Nanobody mutations against an MTH1187 family thiamine-binding protein

The target is an MTH1187 family thiamine-binding protein from Nitrososphaerota: MITAEISLVHVGSRSGTSMSKEIAIAFDAISGIKDLRATLTPLGTQIQSNSMVDILNAINIAHEAVKSSGIKRIISIVHIDERLDKEQNLDQKVDSVINKLK

The starting nanobody, numbered sequentially along its chain: QVQLQESGGGLVQAGGSLRLSCAASGSISNVFMNGWYRQAPGKEREFVAGILRRGLLIYADSVKGRFTISRDNAKNTVYLQMNSLKPEDTAVYYCAVMAIRRLPGTRGGRVAITYWGQGTQVTVSS

Modelled complex:
């Protein structure tokens, strides 16, 4: 299981500082990808898949979707976690931390 | 093969209205946005309006408040209502469908693909 997060840091918009529409465009496009789980968070879109290719495709599709809405420049940050020693999904990452606080 | 056909363009005086339609022949799976774009002579094609799969509406700043995009899924048709038209709105208007497709012969390859209509001319006289 591979987990990742994509955060849009900057988009070339002329209508102020809000990026909520561009984030929605990216999330909606990513969430249409079969066999990929996508979760919207306050700082980005978290994704998980069994395939690194699907993670990379999701990143590419997010950029293509945002460009299609007339955006001329995109800066994003991508964080990828590929754990090879055991299977771990997004929920289990949070549970592992919370369980140590009990 | 999917084809997109625009209709409703024409000549109109400034301040007038037009309603563009875009009908799709055939089906496109995994669509994430329906959109309208325009290209004026000597300019790059620019985004005008879009409607996401889940219904969010997106407008370019230059048309916000004057243009309205809508979709009739039963008729497989997307509309652009253009009100308060200005001479600077003169352009060829294209409808577009953006979808995610799996590439043949690739392992897990998925890309965003845009299907374009042939365009309809809108001319706004002063």
């Amino acid at each position: 299981m591979i987990t990742a997060e994509i955060s849009l840091v900057h988009v070339g918009s002329r209508s102020g500082t809000s990026m909520s529409k561009e984030i929605a465009i990216a999330f909606d496009a990513i969430s249409g990808i079969k066999d990929l789980r996508a979760t919207l968070t306050p700082l980005g879109t978290q994704i998980q898949s069994n395939s690194m290719v699907d993670i990379l495709n999701a990143i590419n599709i997010a950029h293509e979707a945002v460009k299609s809405s007339g955006i001329k420049r995109i800066i994003s940050i991508v964080h990828i976690d590929e754990r090879l020693d055991k299977e771990q999904n997004l929920d289990q990452k949070v549970d592992s931390v919370i369980n140590k606080l009990k | 093969q999917v084809q997109l056909q625009e209709s409703g363009g024409g000549l109109v005086q400034a301040g007038g209205s037009l309603r563009l339609s875009c009908a799709a022949s055939g089906s496109i799976s995994n669509v994430f946005m329906n959109g309208w774009y325009r290209q004026a002579p000597g300019k790059e094609r620019e985004f005008v309006a879009g409607i996401l799969r889940r219904g969010l509406l997106i407008y370019a700043d230059s048309v916000k408040g004057r243009f309205t995009i809508s979709r009739d899924n039963a008729k497989n048709t997307v509309y652009l209502q253009m009100n308060s038209l200005k001479p600077e709105d003169t352009a060829v208007y294209y409808c577009a469908v953006m979808a995610i497709r799996r590439l043949p012969g690739t392992r897990g390859g998925r890309v965003a693909i845009t299907y374009w209509g042939q365009g309809t001319q809108v001319t706004v006289s002063s």

Every structure and outcome here is a computed prediction, and no affinity has been measured.

Step 1. We begin with F32W, R53D and V111F in the binder. F32, in CDR1, rests on the target's A29 and A65. R53, in CDR2, forms a salt bridge with target D28 and hydrogen bonds to its backbone and to S31, while V111, in CDR3, grazes target I61. The variant comes out far behind the start in the prediction, with no reliable pose. An aspartate facing D28 would plausibly be repelled, though either larger ring could also contribute.

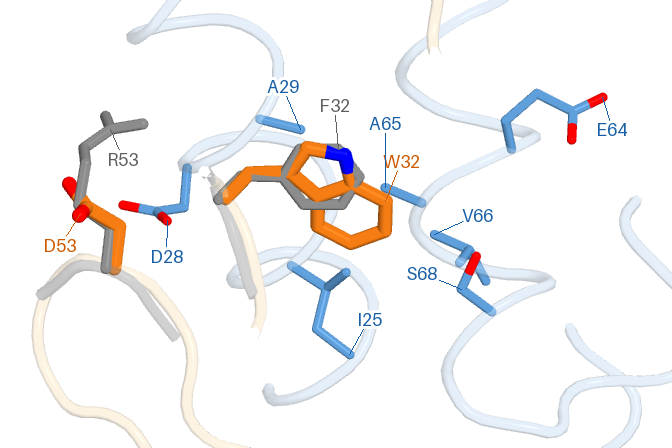
F32W and R53D laid onto the earlier pose near target D28, A29 and A65, with old side chains gray, new ones orange and target residues blue. Only one of the repeated predictions is pictured each time, with dashes for its possible hydrogen bonds; the text follows the consensus of the predictions, so the two can differ.

Step 2. Next is I100V, trimming a CDR3 side chain that sits against target A29 and I61. The prediction comes out level, so we keep the start. Valine holds I61 but lets go of A29, and the binder's L56 picks up target K21. The extra methyl group seems dispensable.

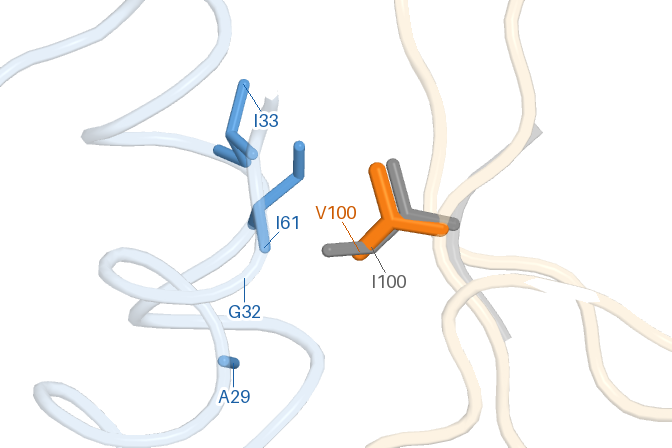
I100V beside target A29, G32, I33 and I61.

Step 3. F32Y adds a hydroxyl to the ring on target A29 and A65, and I58W enlarges a CDR2 residue lying on target K21 and I25. This pair falls far behind, and its placement is uncertain. One or both sites may lack room for a larger side chain.

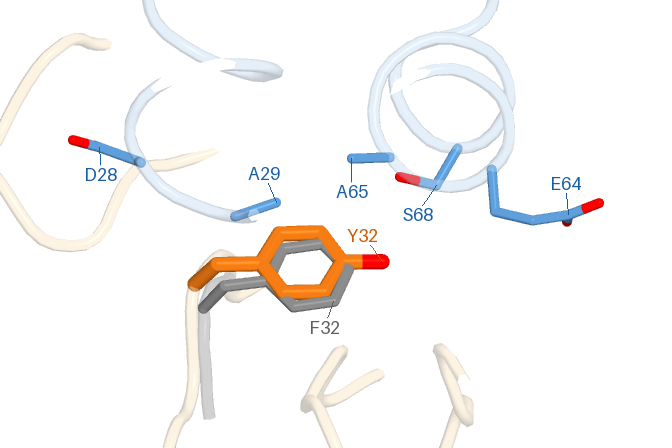
F32Y with target D28, A29 and A65.

Step 4. L56P changes a CDR2 leucine that only brushes target A24. The prediction puts it far behind, without a dependable pose. So faint a contact hardly explains that. More likely, proline's constrained backbone disturbs the loop that presents the binder's R53 and R54.

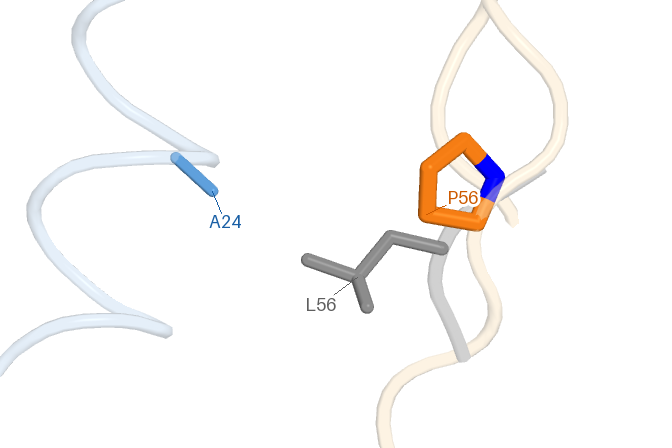
L56P next to target A24.

Step 5. Now we combine R53Y, R54H and I58L. Both arginines pair with target D28 and hydrogen bond to S31, and I58 covers target K21 and I25. Again the variant lands far behind, with no settled pose. Tyrosine and a mostly neutral histidine would poorly replace those salt bridges, although I58L may share the cost.

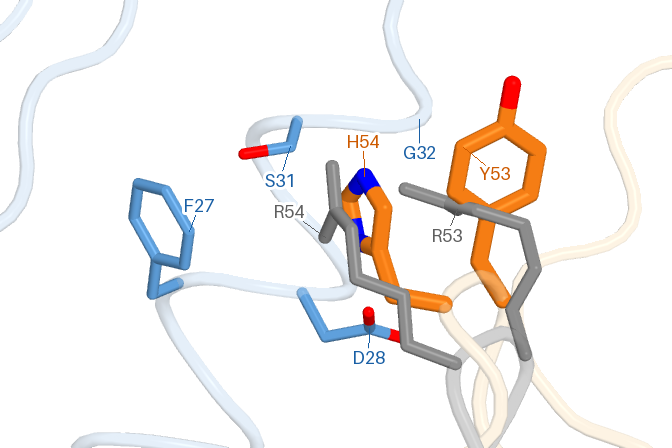
R53Y and R54H near target D28 and S31.

Step 6. R53V, R54L and I58R revisit the same residues, the arginines on target D28 and the isoleucine on target K21 and I25. The result is far behind the start, and no trustworthy complex emerges. D28 would lose its charged partners, and the new arginine would approach the positive K21. Either could be responsible.

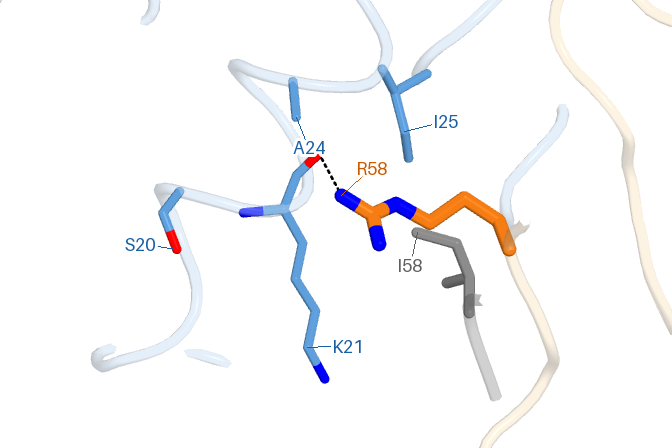
I58R with target S20, K21, A24 and I25.

Step 7. This step brings R54H, L56M and G108E. R54 pairs with target D28, L56 skims target A24, and the backbone of G108, in CDR3, hydrogen bonds to target N57. The variant comes out behind, its pose unresolved. Besides the likely loss of a salt bridge, glutamate may restrict the loop and bring negative charge near target D54, but we cannot separate these effects.

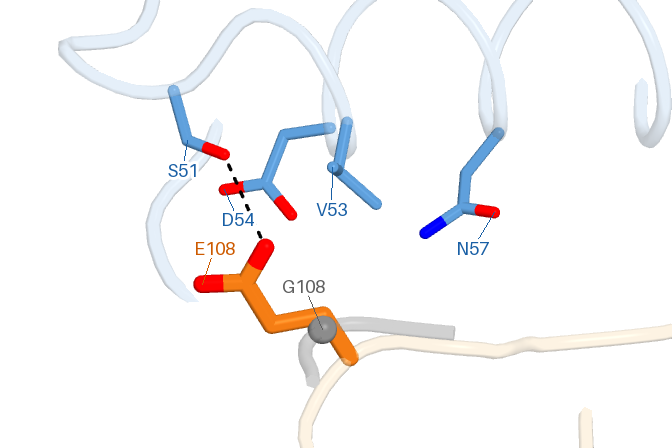
G108E near target V53, D54 and N57.

Step 8. I100V returns, with G109A in CDR3. I100 contacts target A29 and I61, while G109 lies lightly against target V53 and N57. The prediction is essentially unchanged, and the start remains the running best. V100 meets target I33 and I61, A109 just reaches N57, and the binder's R110 gains a hydrogen bond to the backbone of target K34. These small changes appear to be tolerated.

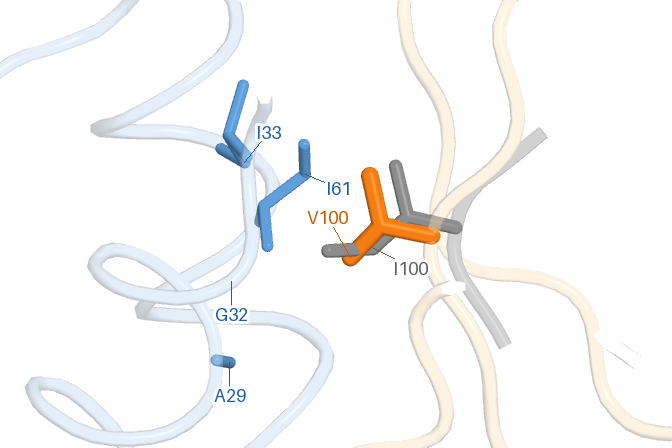
I100V among target A29, G32, I33 and I61.

Step 9. R110H replaces a CDR3 arginine that leans on target I33 and forms a salt bridge with D54. It comes out ahead in the prediction and becomes the running best. Histidine gives up the salt bridge, but nestles against target I33 and K34 and hydrogen bonds to the K34 backbone. Elsewhere, binder N30 and I100 gain contact with target G32, and L56 with K21, while L52 and R53 lose some contact with D28. Arginine made a K34 backbone bond in step 8 without an overall gain, so the compact ring's fit may be what matters.

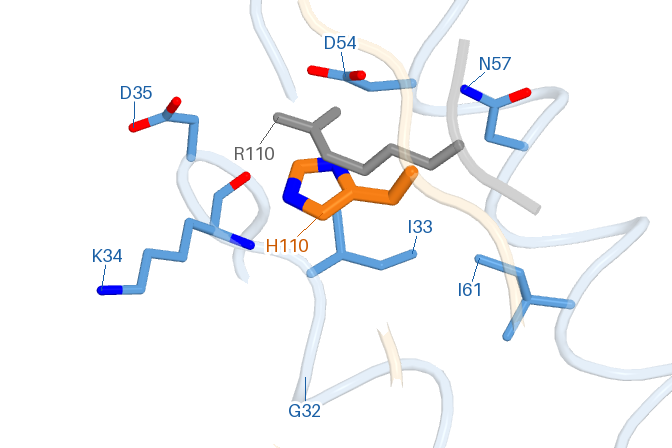
R110H with target I33, K34 and D54.

Step 10. To that design we add M98L, I100V and G109L, all in CDR3. Here M98 only grazes target S68, I100 contacts target A29, G32, I33 and I61, and G109 brushes target D54 and N57. The combination moves ahead, and we carry all three forward. L98 settles on S68, L109 on N57, and V100 retains A29 and G32. The binder's F32 also gains target I25. Since I100V was neutral earlier, the leucines' added packing is a plausible cause, though neither is tested alone.

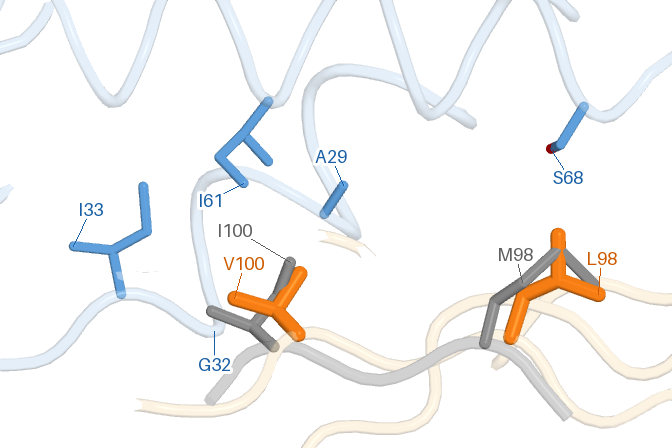
I100V and M98L near target A29, G32, I61 and S68.

Step 11. R102G removes a CDR3 side chain that now forms a salt bridge with target D35. The prediction comes out about even, so R102 stays. Glycine makes no lasting contact with the target. The bridge apparently adds little, perhaps because water competes for both charges.

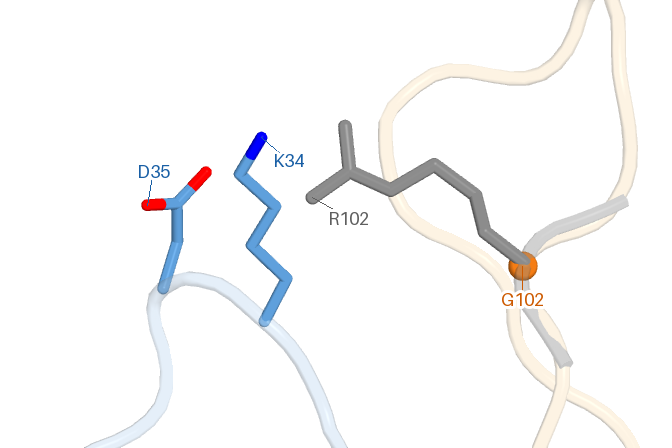
R102G beside target K34 and D35.

Step 12. Consider F32L with L52A. F32 now spans target I25, D28, A29 and A65, and L52, in CDR2, covers target A24 and I25. The pair finishes far behind the running best. L32 keeps only A29, A52 scarcely reaches D28, and the binder's N30 loses target G32. Other CDR2 residues gain contacts, but these apparently cannot make up for the lost hydrophobic cover on I25.

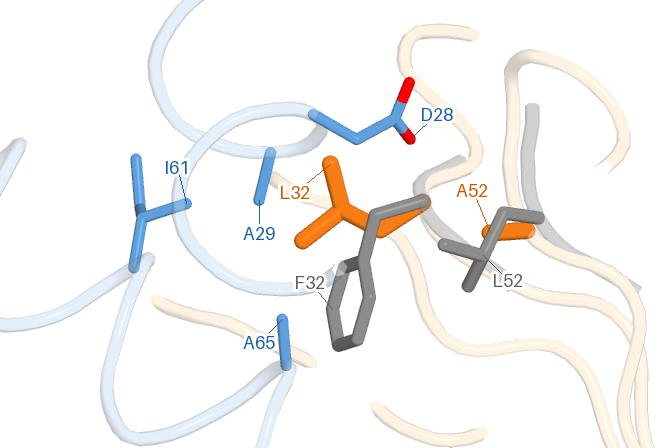
F32L and L52A near target D28, A29 and A65, with the old binder laid onto the new pose.

Step 13. L57T changes a CDR2 residue in faint contact with target K21, and A112I a CDR3 residue just touching target I61 and E64. This variant comes out ahead and is the new running best. T57 hydrogen bonds to K21 through its backbone, and I112 lies across target I61, E64 and A65, although the binder's L98 slips off target S68. Isoleucine probably fills space that alanine left open, but the gain may come from either mutation.

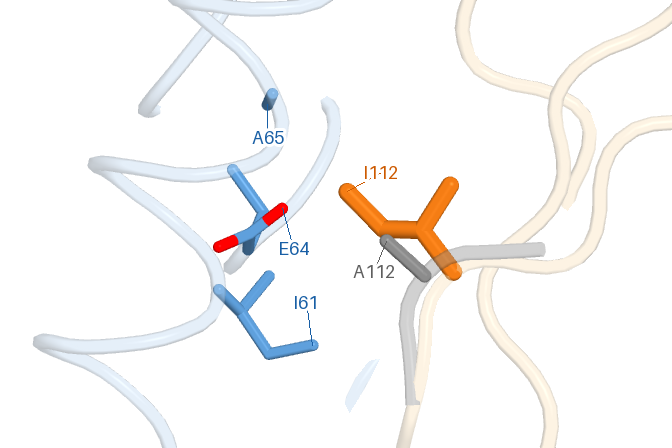
A112I against target I61, E64 and A65.

Step 14. I113V shortens a CDR3 residue with no persistent target contact. In the prediction it drops behind. Valine makes no steady contact either, yet binder N30 loses its hydrogen bond to target G32, F32 leaves D28, and L52 shifts from A24 to D28, while L109 gains contacts. Direct contact cannot explain this outcome; I113 may support the loop from within.

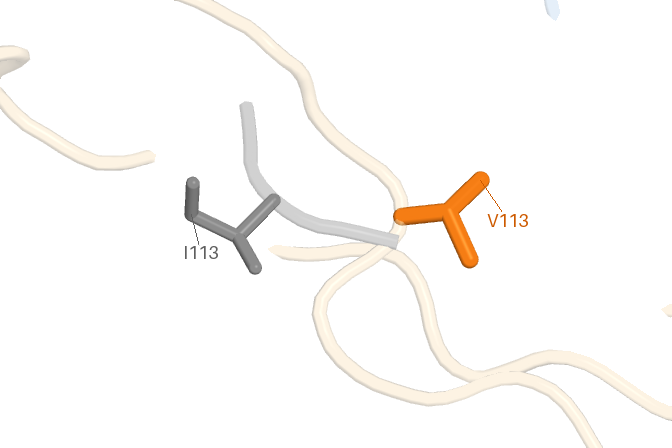
I113V with the old binder laid onto the new pose and no target residue close enough to draw.

Step 15. F32I by itself replaces the ring lying over target I25, D28, A29 and A65. It comes out behind the running best. Isoleucine keeps just D28 and A29. The binder's M33 moves from target S68 to I25, and I58 loses I25. Hydrophobicity seems insufficient here without the ring's reach.

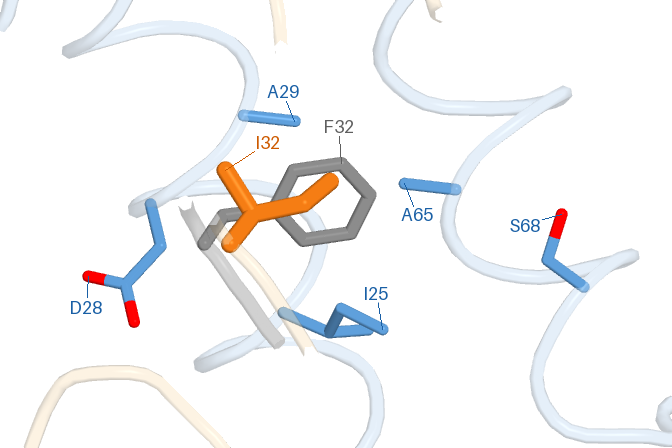
F32I with target I25, D28, A29 and A65.

Step 16. F32Q puts a polar amide in place of that same ring over target I25, D28, A29 and A65. The prediction places it behind as well. Glutamine holds only A29, and binder M33 again loses target S68. A flexible, polar side chain is probably a poor match for this largely nonpolar patch.

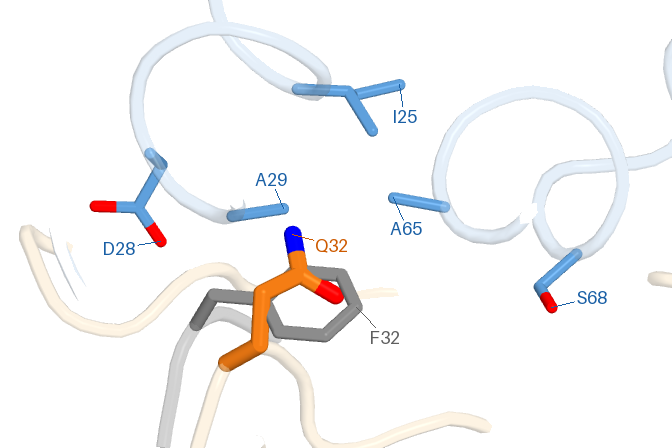
F32Q with target I25, D28, A29 and A65.

The overall best is the design from step 13, carrying L57T, M98L, I100V, G109L, R110H and A112I. It comes out far ahead of the start, with a confidently predicted interface.

Its sequence is: QVQLQESGGGLVQAGGSLRLSCAASGSISNVFMNGWYRQAPGKEREFVAGILRRGLTIYADSVKGRFTISRDNAKNTVYLQMNSLKPEDTAVYYCAVLAVRRLPGTRGLHVIITYWGQGTQVTVSS

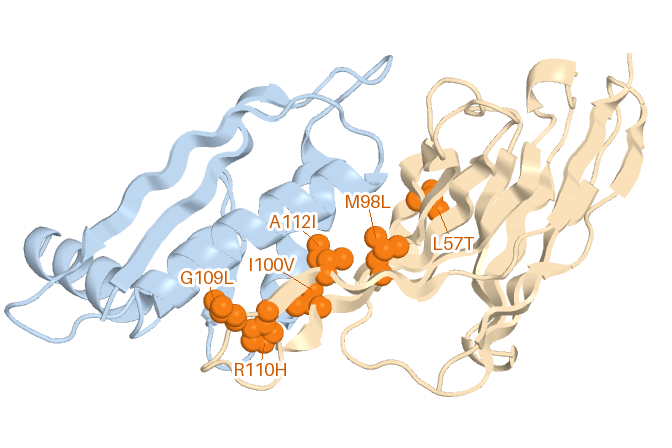
The whole final complex, with the target pale blue, the binder pale orange and side chains that differ from the start as orange spheres.

So what does this target want? The predictions favor phenylalanine at binder position 32, spanning the helical surface from target I25 to A65, with nonpolar L52 and I58 helping to cover I25. They favor keeping R53 and R54 opposite target D28, although these were only changed alongside other residues. Binder N30 and Y37 hydrogen bond to the target backbone, and F47 rests on target S69 and G70, but none of these is tested.

In CDR3, the predictions favor close packing: histidine at 110 against target I33 and K34 and, on the evidence of combined mutations, leucine at 109 on N57 and isoleucine at 112 on I61, E64 and A65. Position 100 accepts valine or isoleucine, and the salt bridges to target D35 and D54 look expendable.

They argue against replacing F32, putting proline at 56 or shortening I113. Less directly, they discourage acidic or neutral replacements for the CDR2 arginines, shrinking L52, and bulk or positive charge at 58.